# Side-chain requirements of a nanobody directed at a gammaproteobacterial secreted protein

The target is a secreted protein from Gammaproteobacteria: MHKLFLLKSIAILLVFSPQSYAHFPLMNCYYEEANVTCQAGYSDGSSAIDYVVKMYDYEDNLIAKATTDKASKATFSHPNQDFYLIFDAGHESPVEVDIVEIKKR

The starting nanobody, numbered sequentially along its chain, is: EVQVVESGGGLVQPGGSLRLSCAASGFTLGSDDIRMGWYRQAPGNQHERVAIISVNGYTHYPDSVKGRFTISRDNAKNTGYLQMNSLKSEDTAVYYCATTRITYLDVLPKYWGQGTQVTVSS

Predicted complex (target, then binder):
């Protein structure tokens, strides 16, 4: 028999959650000449320096990696196939940028 | 157990339409770390990707089906869909739903369904 005890626990968890959600990863990618450039960062405006950004094909094979520089940018040569990009800072859901989100600068 | 089950395949004339369903169990299809896709395989050929929906809801299609096929998710029903319009004989294949979990380490292997046959025949 299922009891309603689970509903009482939810309120306590909400009290302990607020301080972590203000700082989560973000990334924007764009075409620049023959390259794909991704600028990573965080919701509070802080930089994402020395993080690996991964490029996958749509069969989910890793096809390239690049590390963000001091301007929080990672740059890839444009591949000869469709791709998506992942920025994962290690403690929140990864940021995914799909090919349809990528525009010319 | 984690699984996906396809349904909605069948025989249809060229120019017709079908909607395939992908019922997920043992996990939440609408989770922000789940990518879902539809793939097809004709006899003697390799798998071909026909639609992907990202964790953010963005979609991707190869040129062979772009404008004719539409992938979607219904989170309330824990079910994905593939709407196939303007079907051609070249679309004849077994269609598979697959889901992939994206983690901070890597992209995990796909969970595949058993497939549903689509036959487009005049």
């Amino acid at each position: 028999m299922h009891k309603l005890f689970l509903l009482k626990s939810i309120a306590i968890l909400l009290v302990f959650s607020p301080q972590s959600y203000a700082h989560f990863p973000l990334m924007n990618c764009y075409y620049e000449e023959a390259n794909v450039t991704c600028q990573a960062g965080y919701s509070d405006g802080s930089s994402a320096i020395d993080y690996v950004v991964k490029m996958y094909d749509y069969e989910d094979n890793l096809i390239a990696k690049a590390t963000t520089d001091k301007a929080s940018k990672a740059t890839f040569s444009h591949p000869n196939q469709d791709f998506y990009l992942i920025f994962d800072a290690g403690h929140e859901s990864p940021v995914e940028v799909d090919i349809v989100e990528i525009k010319k600068r | 157990e984690v699984q996906v089950v396809e349904s909605g395949g069948g025989l249809v004339q060229p120019g017709g339409s079908l909607r395939l369903s992908c019922a997920a169990s043992g996990f939440t299809l609408g989770s922000d770390d789940i990518r879902m896709g539809w793939y097809r395989q004709a006899p003697g050929n390799q798998h071909e990707r026909v639609a992907i929906i990202s964790v953010n809801g963005y979609t991707h299609y190869p040129d062979s089906v772009k404008g004719r096929f539409t992938i979607s998710r219904d989170n309330a029903k824990n079910t994905g869909y593939l709407q196939m319009n303007s079907l051609k004989s070249e679309d004849t294949a077994v269609y598979y739903c697959a889901t992939t979990r994206i983690t901070y380490l890597d992209v995990l292997p796909k969970y595949w369904g058993q497939g549903t046959q689509v036959t487009v025949s005049s």

All structures and binding outcomes described here are computational predictions, and none is an experimental measurement.

## CDR1 and its neighbors at the interface

The first design carries D32Y, replacing a CDR1 aspartate that hydrogen-bonds to target Ser93. Computed binding goes down relative to the starting nanobody, which remains the parent, the best design so far. The variant cannot be placed reliably on the target, so a poor fit of the bulky ring is only a possible explanation.

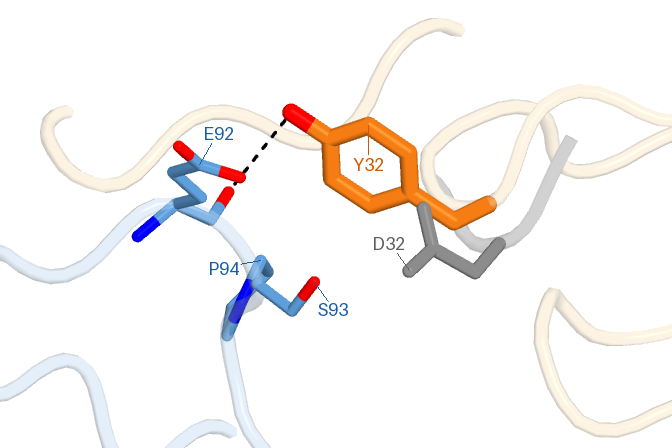
D32Y beside target Glu92, Ser93 and Pro94, with the old side chain in gray, the new one in orange and target residues in blue. Each close-up shows one of several predicted models, with close polar atoms joined by dashes; some don't hold up in repeat predictions, and the text doesn't count them.

In CDR2, S54T adds a methyl group to a serine that hydrogen-bonds to target Asp98. Predicted affinity decreases, and the mutation is dropped. The binding geometry is uncertain, but since threonine retains the hydroxyl, the cost may come from branching in a confined space.

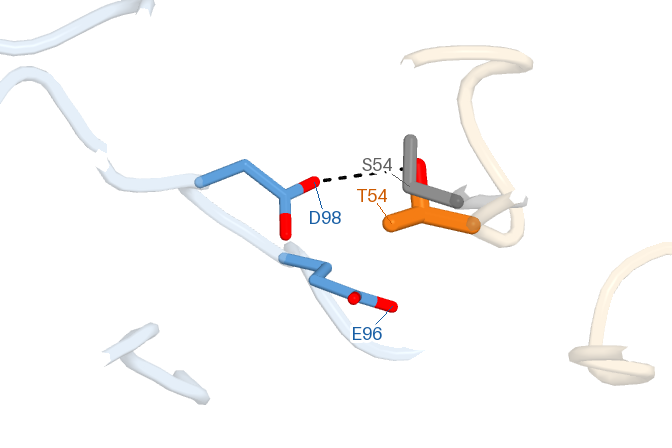
S54T with target Glu96 and Asp98.

The next design combines R35H with I102L. Binder Arg35 forms salt bridges with target Glu96 and Asp98 and lies against Tyr84, while binder Ile102 contacts target Ile86 and Pro94. The pair is computed to be strongly unfavorable and is discarded. No dependable complex emerges. Histidine, shorter and mostly neutral, is probably a poor substitute for arginine, although the altered branching at 102 may also contribute.

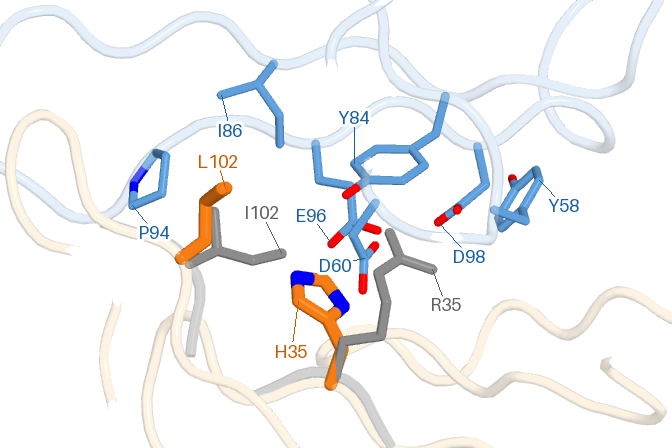
R35H and I102L laid onto the parent's pose, near target Tyr84, Ile86, Pro94, Glu96 and Asp98.

T103V exchanges a hydroxyl for a methyl on a CDR3 residue with no consistent target contact. Computed binding is essentially unchanged, and the parent is retained. The valine only grazes target Pro94, apparently too lightly to matter.

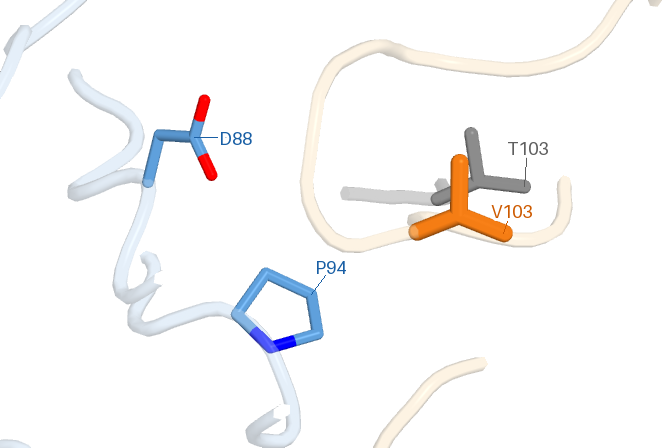
T103V with target Asp88 and Pro94.

R35N alters only the arginine that pairs with target Glu96 and Asp98. Predicted affinity decreases sharply, so Arg35 stays. Although the variant has no well-defined binding mode, it shows that a change here is enough for a large loss, presumably because asparagine has neither the charge nor the reach to engage the carboxylates.

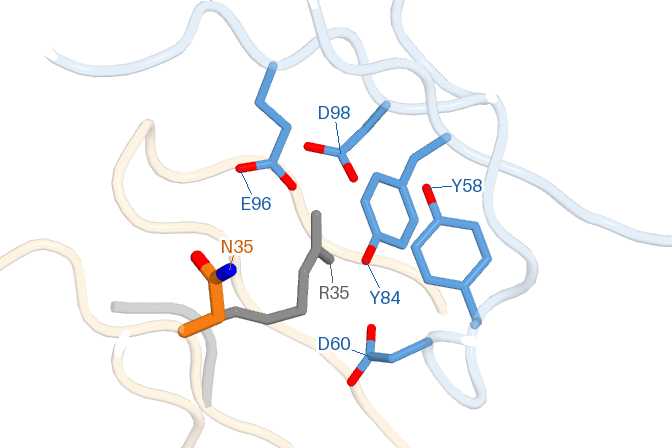
R35N superimposed on the parent's pose, among target Tyr58, Asp60, Tyr84, Glu96 and Asp98.

R35D and S54D together replace the binder arginine and serine that share target Asp98 as a partner. This design is far inferior by the score and is set aside. Its position on the target is unresolved. Repulsion between the new carboxylates and the acidic surface is a reasonable inference, but the share of each mutation is unknown.

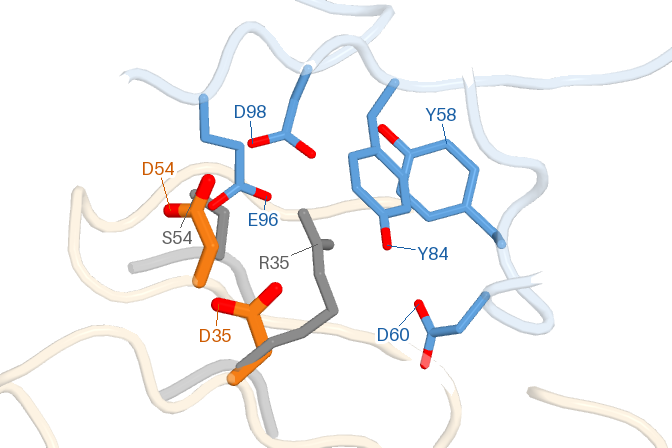
R35D and S54D laid onto the parent's pose, with target Asp60, Tyr84, Glu96 and Asp98.

## The CDR3 tip and the CDR2 flank

Y104G removes a CDR3 ring that rests on target Gly90. Computed binding goes up, and this design becomes the parent. Gly104 makes only glancing contact with target Ile86, Asp88 and Pro94, but its surroundings adjust. Binder Leu105 now lies against target Val52 and Lys54, giving up its backbone hydrogen bond to the latter. Binder Ser54 gains a hydrogen bond to target Glu96, while binder Asp106 loses one to target Tyr56. Glycine probably acts indirectly, by letting the loop settle differently.

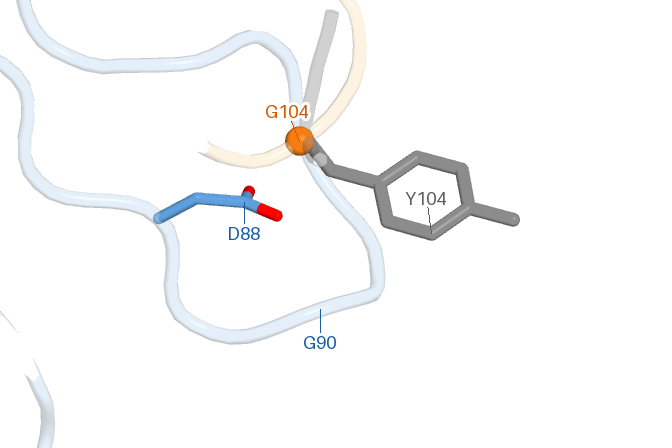
Y104G with target Asp88 and Gly90.

On this background, Y58R is paired with L105F. Binder Tyr58 covers target Asp98, Val100 and Glu101, and binder Leu105 sits against target Val52, Lys54, Ile86, Phe87 and Asp88, with its backbone bonded to Tyr56. Predicted affinity stays about level, and neither mutation is kept.

Arg58 forms a salt bridge with target Glu101 and a hydrogen bond to the Glu96 backbone, while Phe105 touches target Asp88 and bonds through its backbone to Lys54. The framework gains polar contacts, but others disappear, including a salt bridge that the parent's Arg35 makes with target Asp60. Gains and losses may simply cancel.

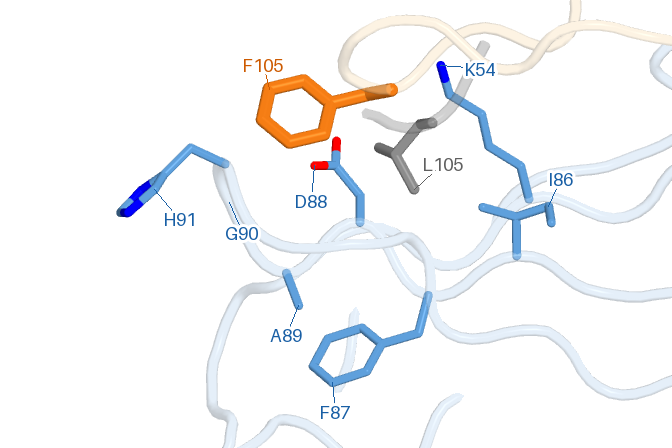
L105F with target Lys54 and the stretch from Ile86 to His91.

Y58N puts a short amide in place of the same binder ring over target Asp98, Val100 and Glu101. It is expected to hurt badly and is not retained. No reliable arrangement of the complex is found. Given that arginine is tolerated alongside L105F, the position may need a long or large side chain more than an aromatic one.

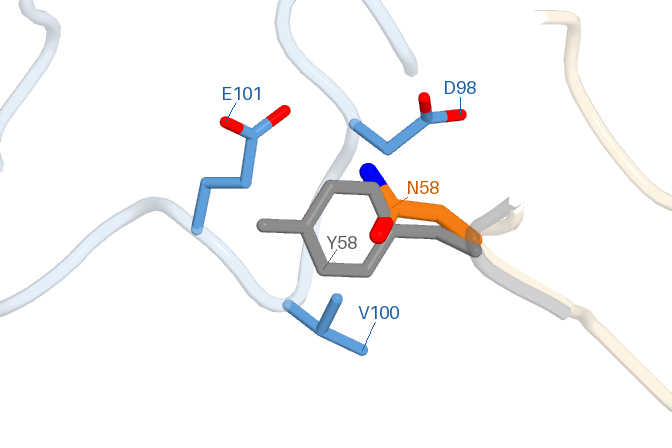
Y58N overlaid on the parent's pose, next to target Asp98, Val100 and Glu101.

S54A deletes the binder hydroxyl that now hydrogen-bonds to target Glu96 and Asp98. Computed binding goes down steeply, leaving the parent in place. The variant's placement is uncertain, but together with S54T the result suggests that this site prefers a side chain that is both small and polar.

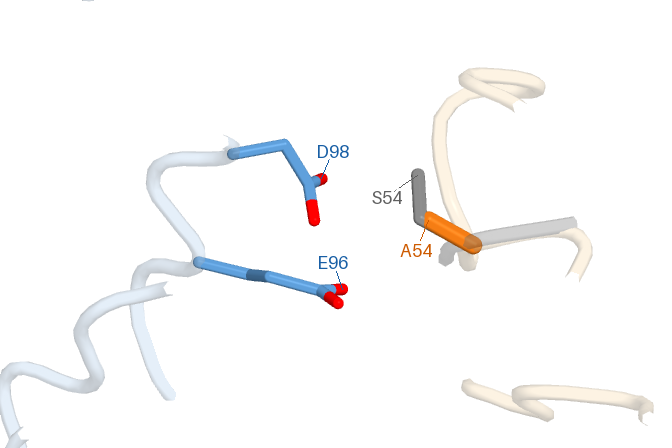
S54A beside target Glu96 and Asp98.

G104S adds a small side chain where the binder's glycine skims target Ile86, Asp88 and Pro94. The mutation is computed to be highly unfavorable, and Gly104 is kept. There is no trustworthy pose to explain the loss. The loop may adopt a backbone shape or a close approach that suits glycine best.

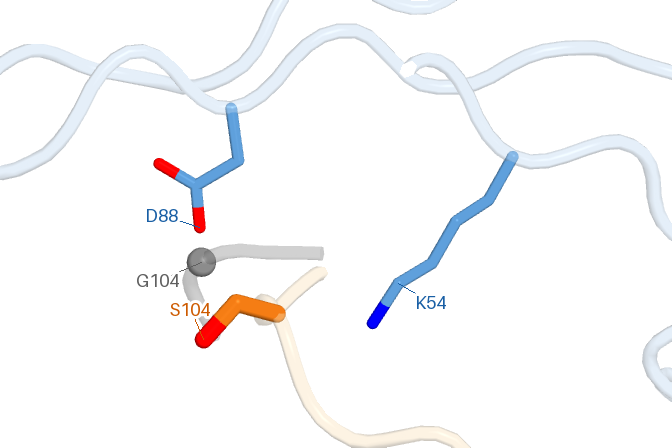
G104S with target Lys54 and Asp88.

## The acidic patch and adjoining nonpolar surfaces

R35V substitutes a short hydrophobic group for the binder arginine, which in this parent bridges target Asp60, Glu96 and Asp98 and leans on Tyr84. Predicted affinity decreases greatly, and the design is dropped. The nanobody adopts a different pose, with Val35 against target Glu101, suggesting that the arginine's charge network helps orient the whole binder.

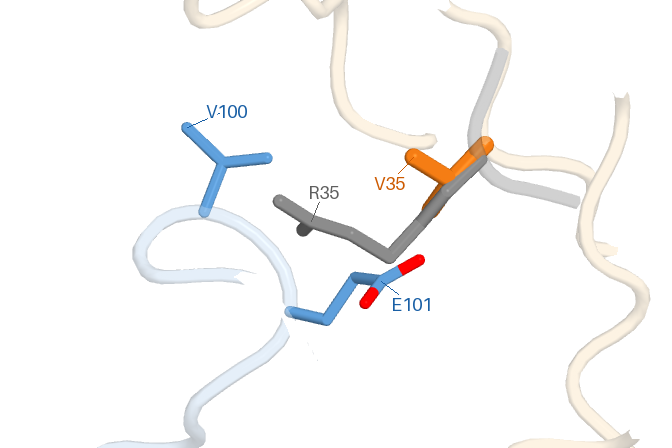
R35V with the parent binder laid onto the new pose, near target Val100 and Glu101.

I52M and S54Y alter two CDR2 residues: Ile52, which contacts target Tyr58, and Ser54, the partner of target Glu96 and Asp98. The combination is much inferior to the parent by the score and is discarded. It yields no clear binding mode. Crowding by the tyrosine would fit the other results at 54, although methionine could be partly responsible.

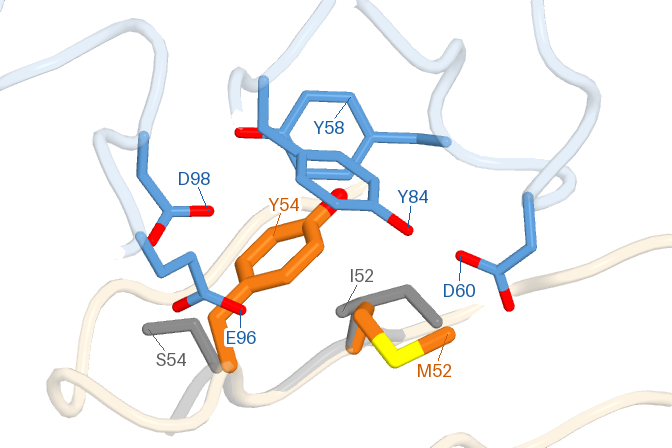
I52M and S54Y laid onto the parent's pose, with target Tyr58, Tyr84, Glu96 and Asp98.

In CDR3, I102D is combined with V107I. Binder Ile102 lies on target Ile86 and Pro94, and binder Val107 on target Tyr56 and Asp60. Computed binding goes down by a wide margin, so neither mutation is carried forward. The complex is poorly defined. Placing a carboxylate on a nonpolar patch is a plausible cause, but its effect cannot be separated from the extra bulk at 107.

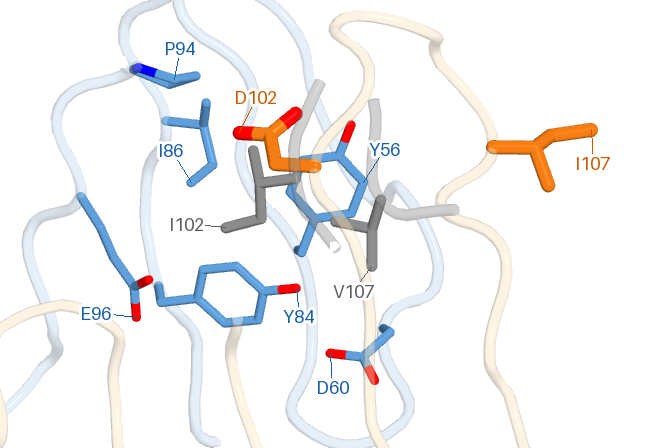
I102D and V107I with target Tyr56, Asp60, Ile86 and Pro94.

## CDR2 and CDR3 along the target's strands and loops

I52V trims one carbon from the binder side chain that meets target Tyr58. The mutation is expected to help, and it joins Y104G in the parent. Val52 still contacts that ring. Binder Asn56 now bonds to target Glu96 through its own backbone instead of its side chain, binder Val107 reaches target Tyr84, and binder Asp32 releases target Ser93. The smaller residue may allow a subtle reseating, though its own contact does not explain the gain.

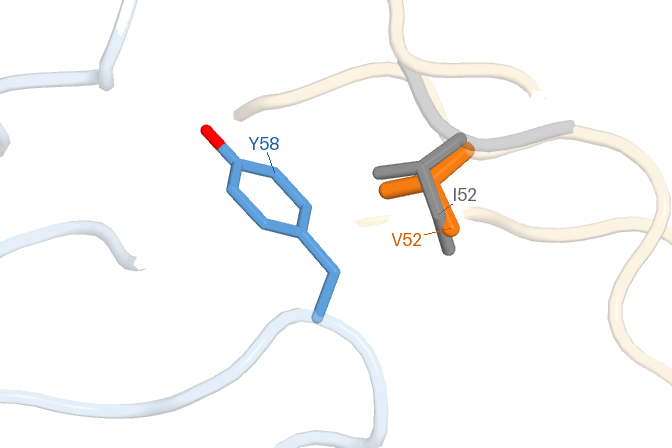
I52V against target Tyr58.

V55Y enlarges a binder residue that both touches target Glu96 and hydrogen-bonds to it through the backbone. Predicted affinity decreases markedly, and Val55 is retained. Tyr55 still touches Glu96, but the backbone bond is gone, as are the bonds from binder Ser54 and Asn56 to the same glutamate. New hydrogen bonds to target Ser93 and Asp60 evidently do not compensate. The ring probably pushes CDR2 out of alignment with the target strand.

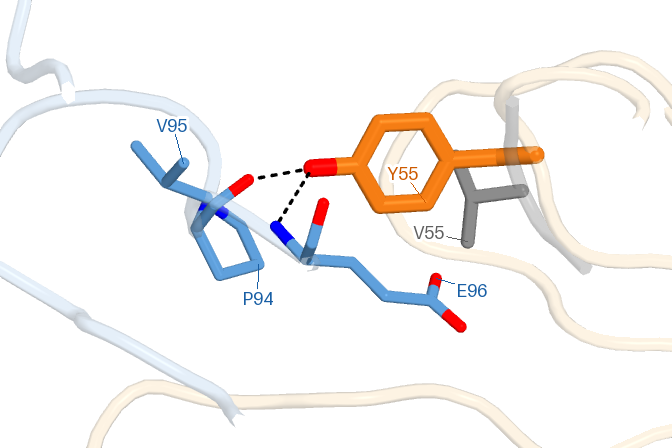
V55Y with target Pro94, Val95 and Glu96.

N56K and L105E introduce opposite charges in separate loops. Binder Asn56 has a backbone hydrogen bond to target Glu96, while binder Leu105 lies among target Val52, Lys54 and Ile86 to Asp88, its backbone bonded to Tyr56. Computed binding goes up substantially, and both mutations pass into the parent.

Lys56 keeps the backbone bond, adds a hydrogen bond to the main chain of target Glu96, and forms a salt bridge with Glu101. Glu105 retains the bond to target Tyr56 but loses the leucine's packing. Framework residues Tyr39, His47 and Arg49 gain polar contacts with the target's Tyr58 backbone, Glu59 and Asp82, respectively. Arg49 leaves Glu59, and binder Ser54 loses its hydrogen bond to target Asp98. Added positive charge near Glu101 is an attractive explanation, but neither mutation is tested alone.

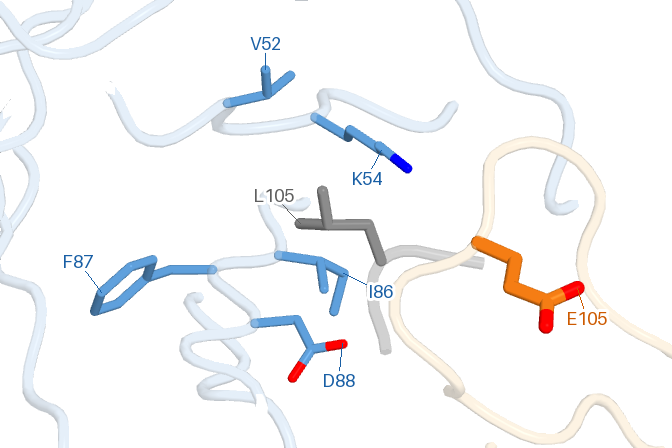
L105E with target Val52, Lys54, Ile86, Phe87 and Asp88.

V52I restores isoleucine where the binder's valine contacts target Tyr58. Predicted affinity is about the same, so the parent keeps valine. Isoleucine meets the same ring, with added packing of binder Arg35 on target Glu96 and binder Lys110 on target Asp60. The earlier advantage of valine therefore seems to depend on the surrounding sequence.

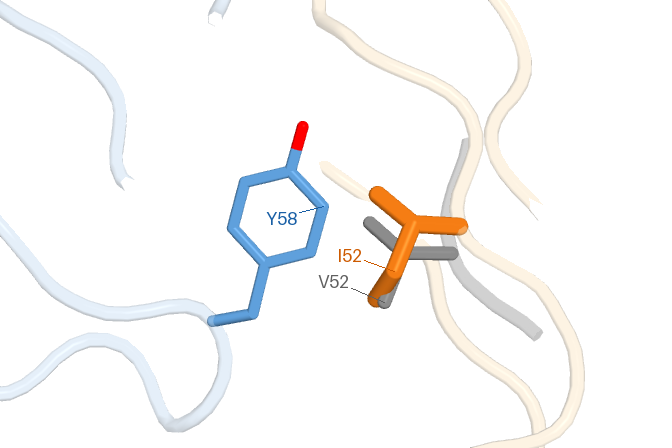
V52I against target Tyr58.

## The interface as a whole

The best design carries I52V, N56K, Y104G and L105E. It is far superior to the starting nanobody by the score, and its interface is predicted with confidence.

Its sequence is: EVQVVESGGGLVQPGGSLRLSCAASGFTLGSDDIRMGWYRQAPGNQHERVAVISVKGYTHYPDSVKGRFTISRDNAKNTGYLQMNSLKSEDTAVYYCATTRITGEDVLPKYWGQGTQVTVSS

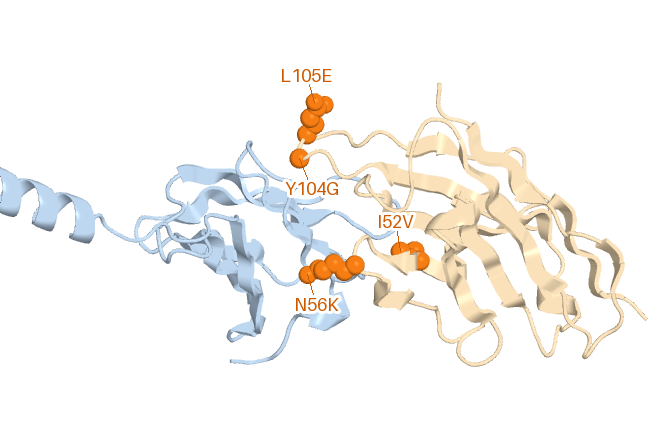
The whole final complex, with the target in pale blue, the binder in pale orange and side chains that differ from the start as orange spheres.

The predictions favor a binder that brings long, positively charged side chains to the target's acidic surface. Arg35, spanning target Asp60, Glu96 and Asp98, has the strongest support. Binder Lys56 and Lys110 extend the pattern to target Glu101 and Asp60, although the benefit of Lys56 is seen only together with Glu105. In CDR2, the favored residues are a small, polar serine at 54, a compact valine at 55 that preserves backbone bonding, and a large side chain such as tyrosine at 58. Either valine or isoleucine at 52 suits target Tyr58 in the final background.

In CDR3, the predictions favor glycine at 104 and are consistent with keeping hydrophobic Ile102 against target Tyr84, Ile86 and Pro94, while positions 103 and 105 appear more permissive. They argue against short side chains without positive charge at 35, tyrosine at 32 or 55, enlarging Ser54 or removing its hydroxyl, a short amide at 58, and even a side chain as small as serine at 104.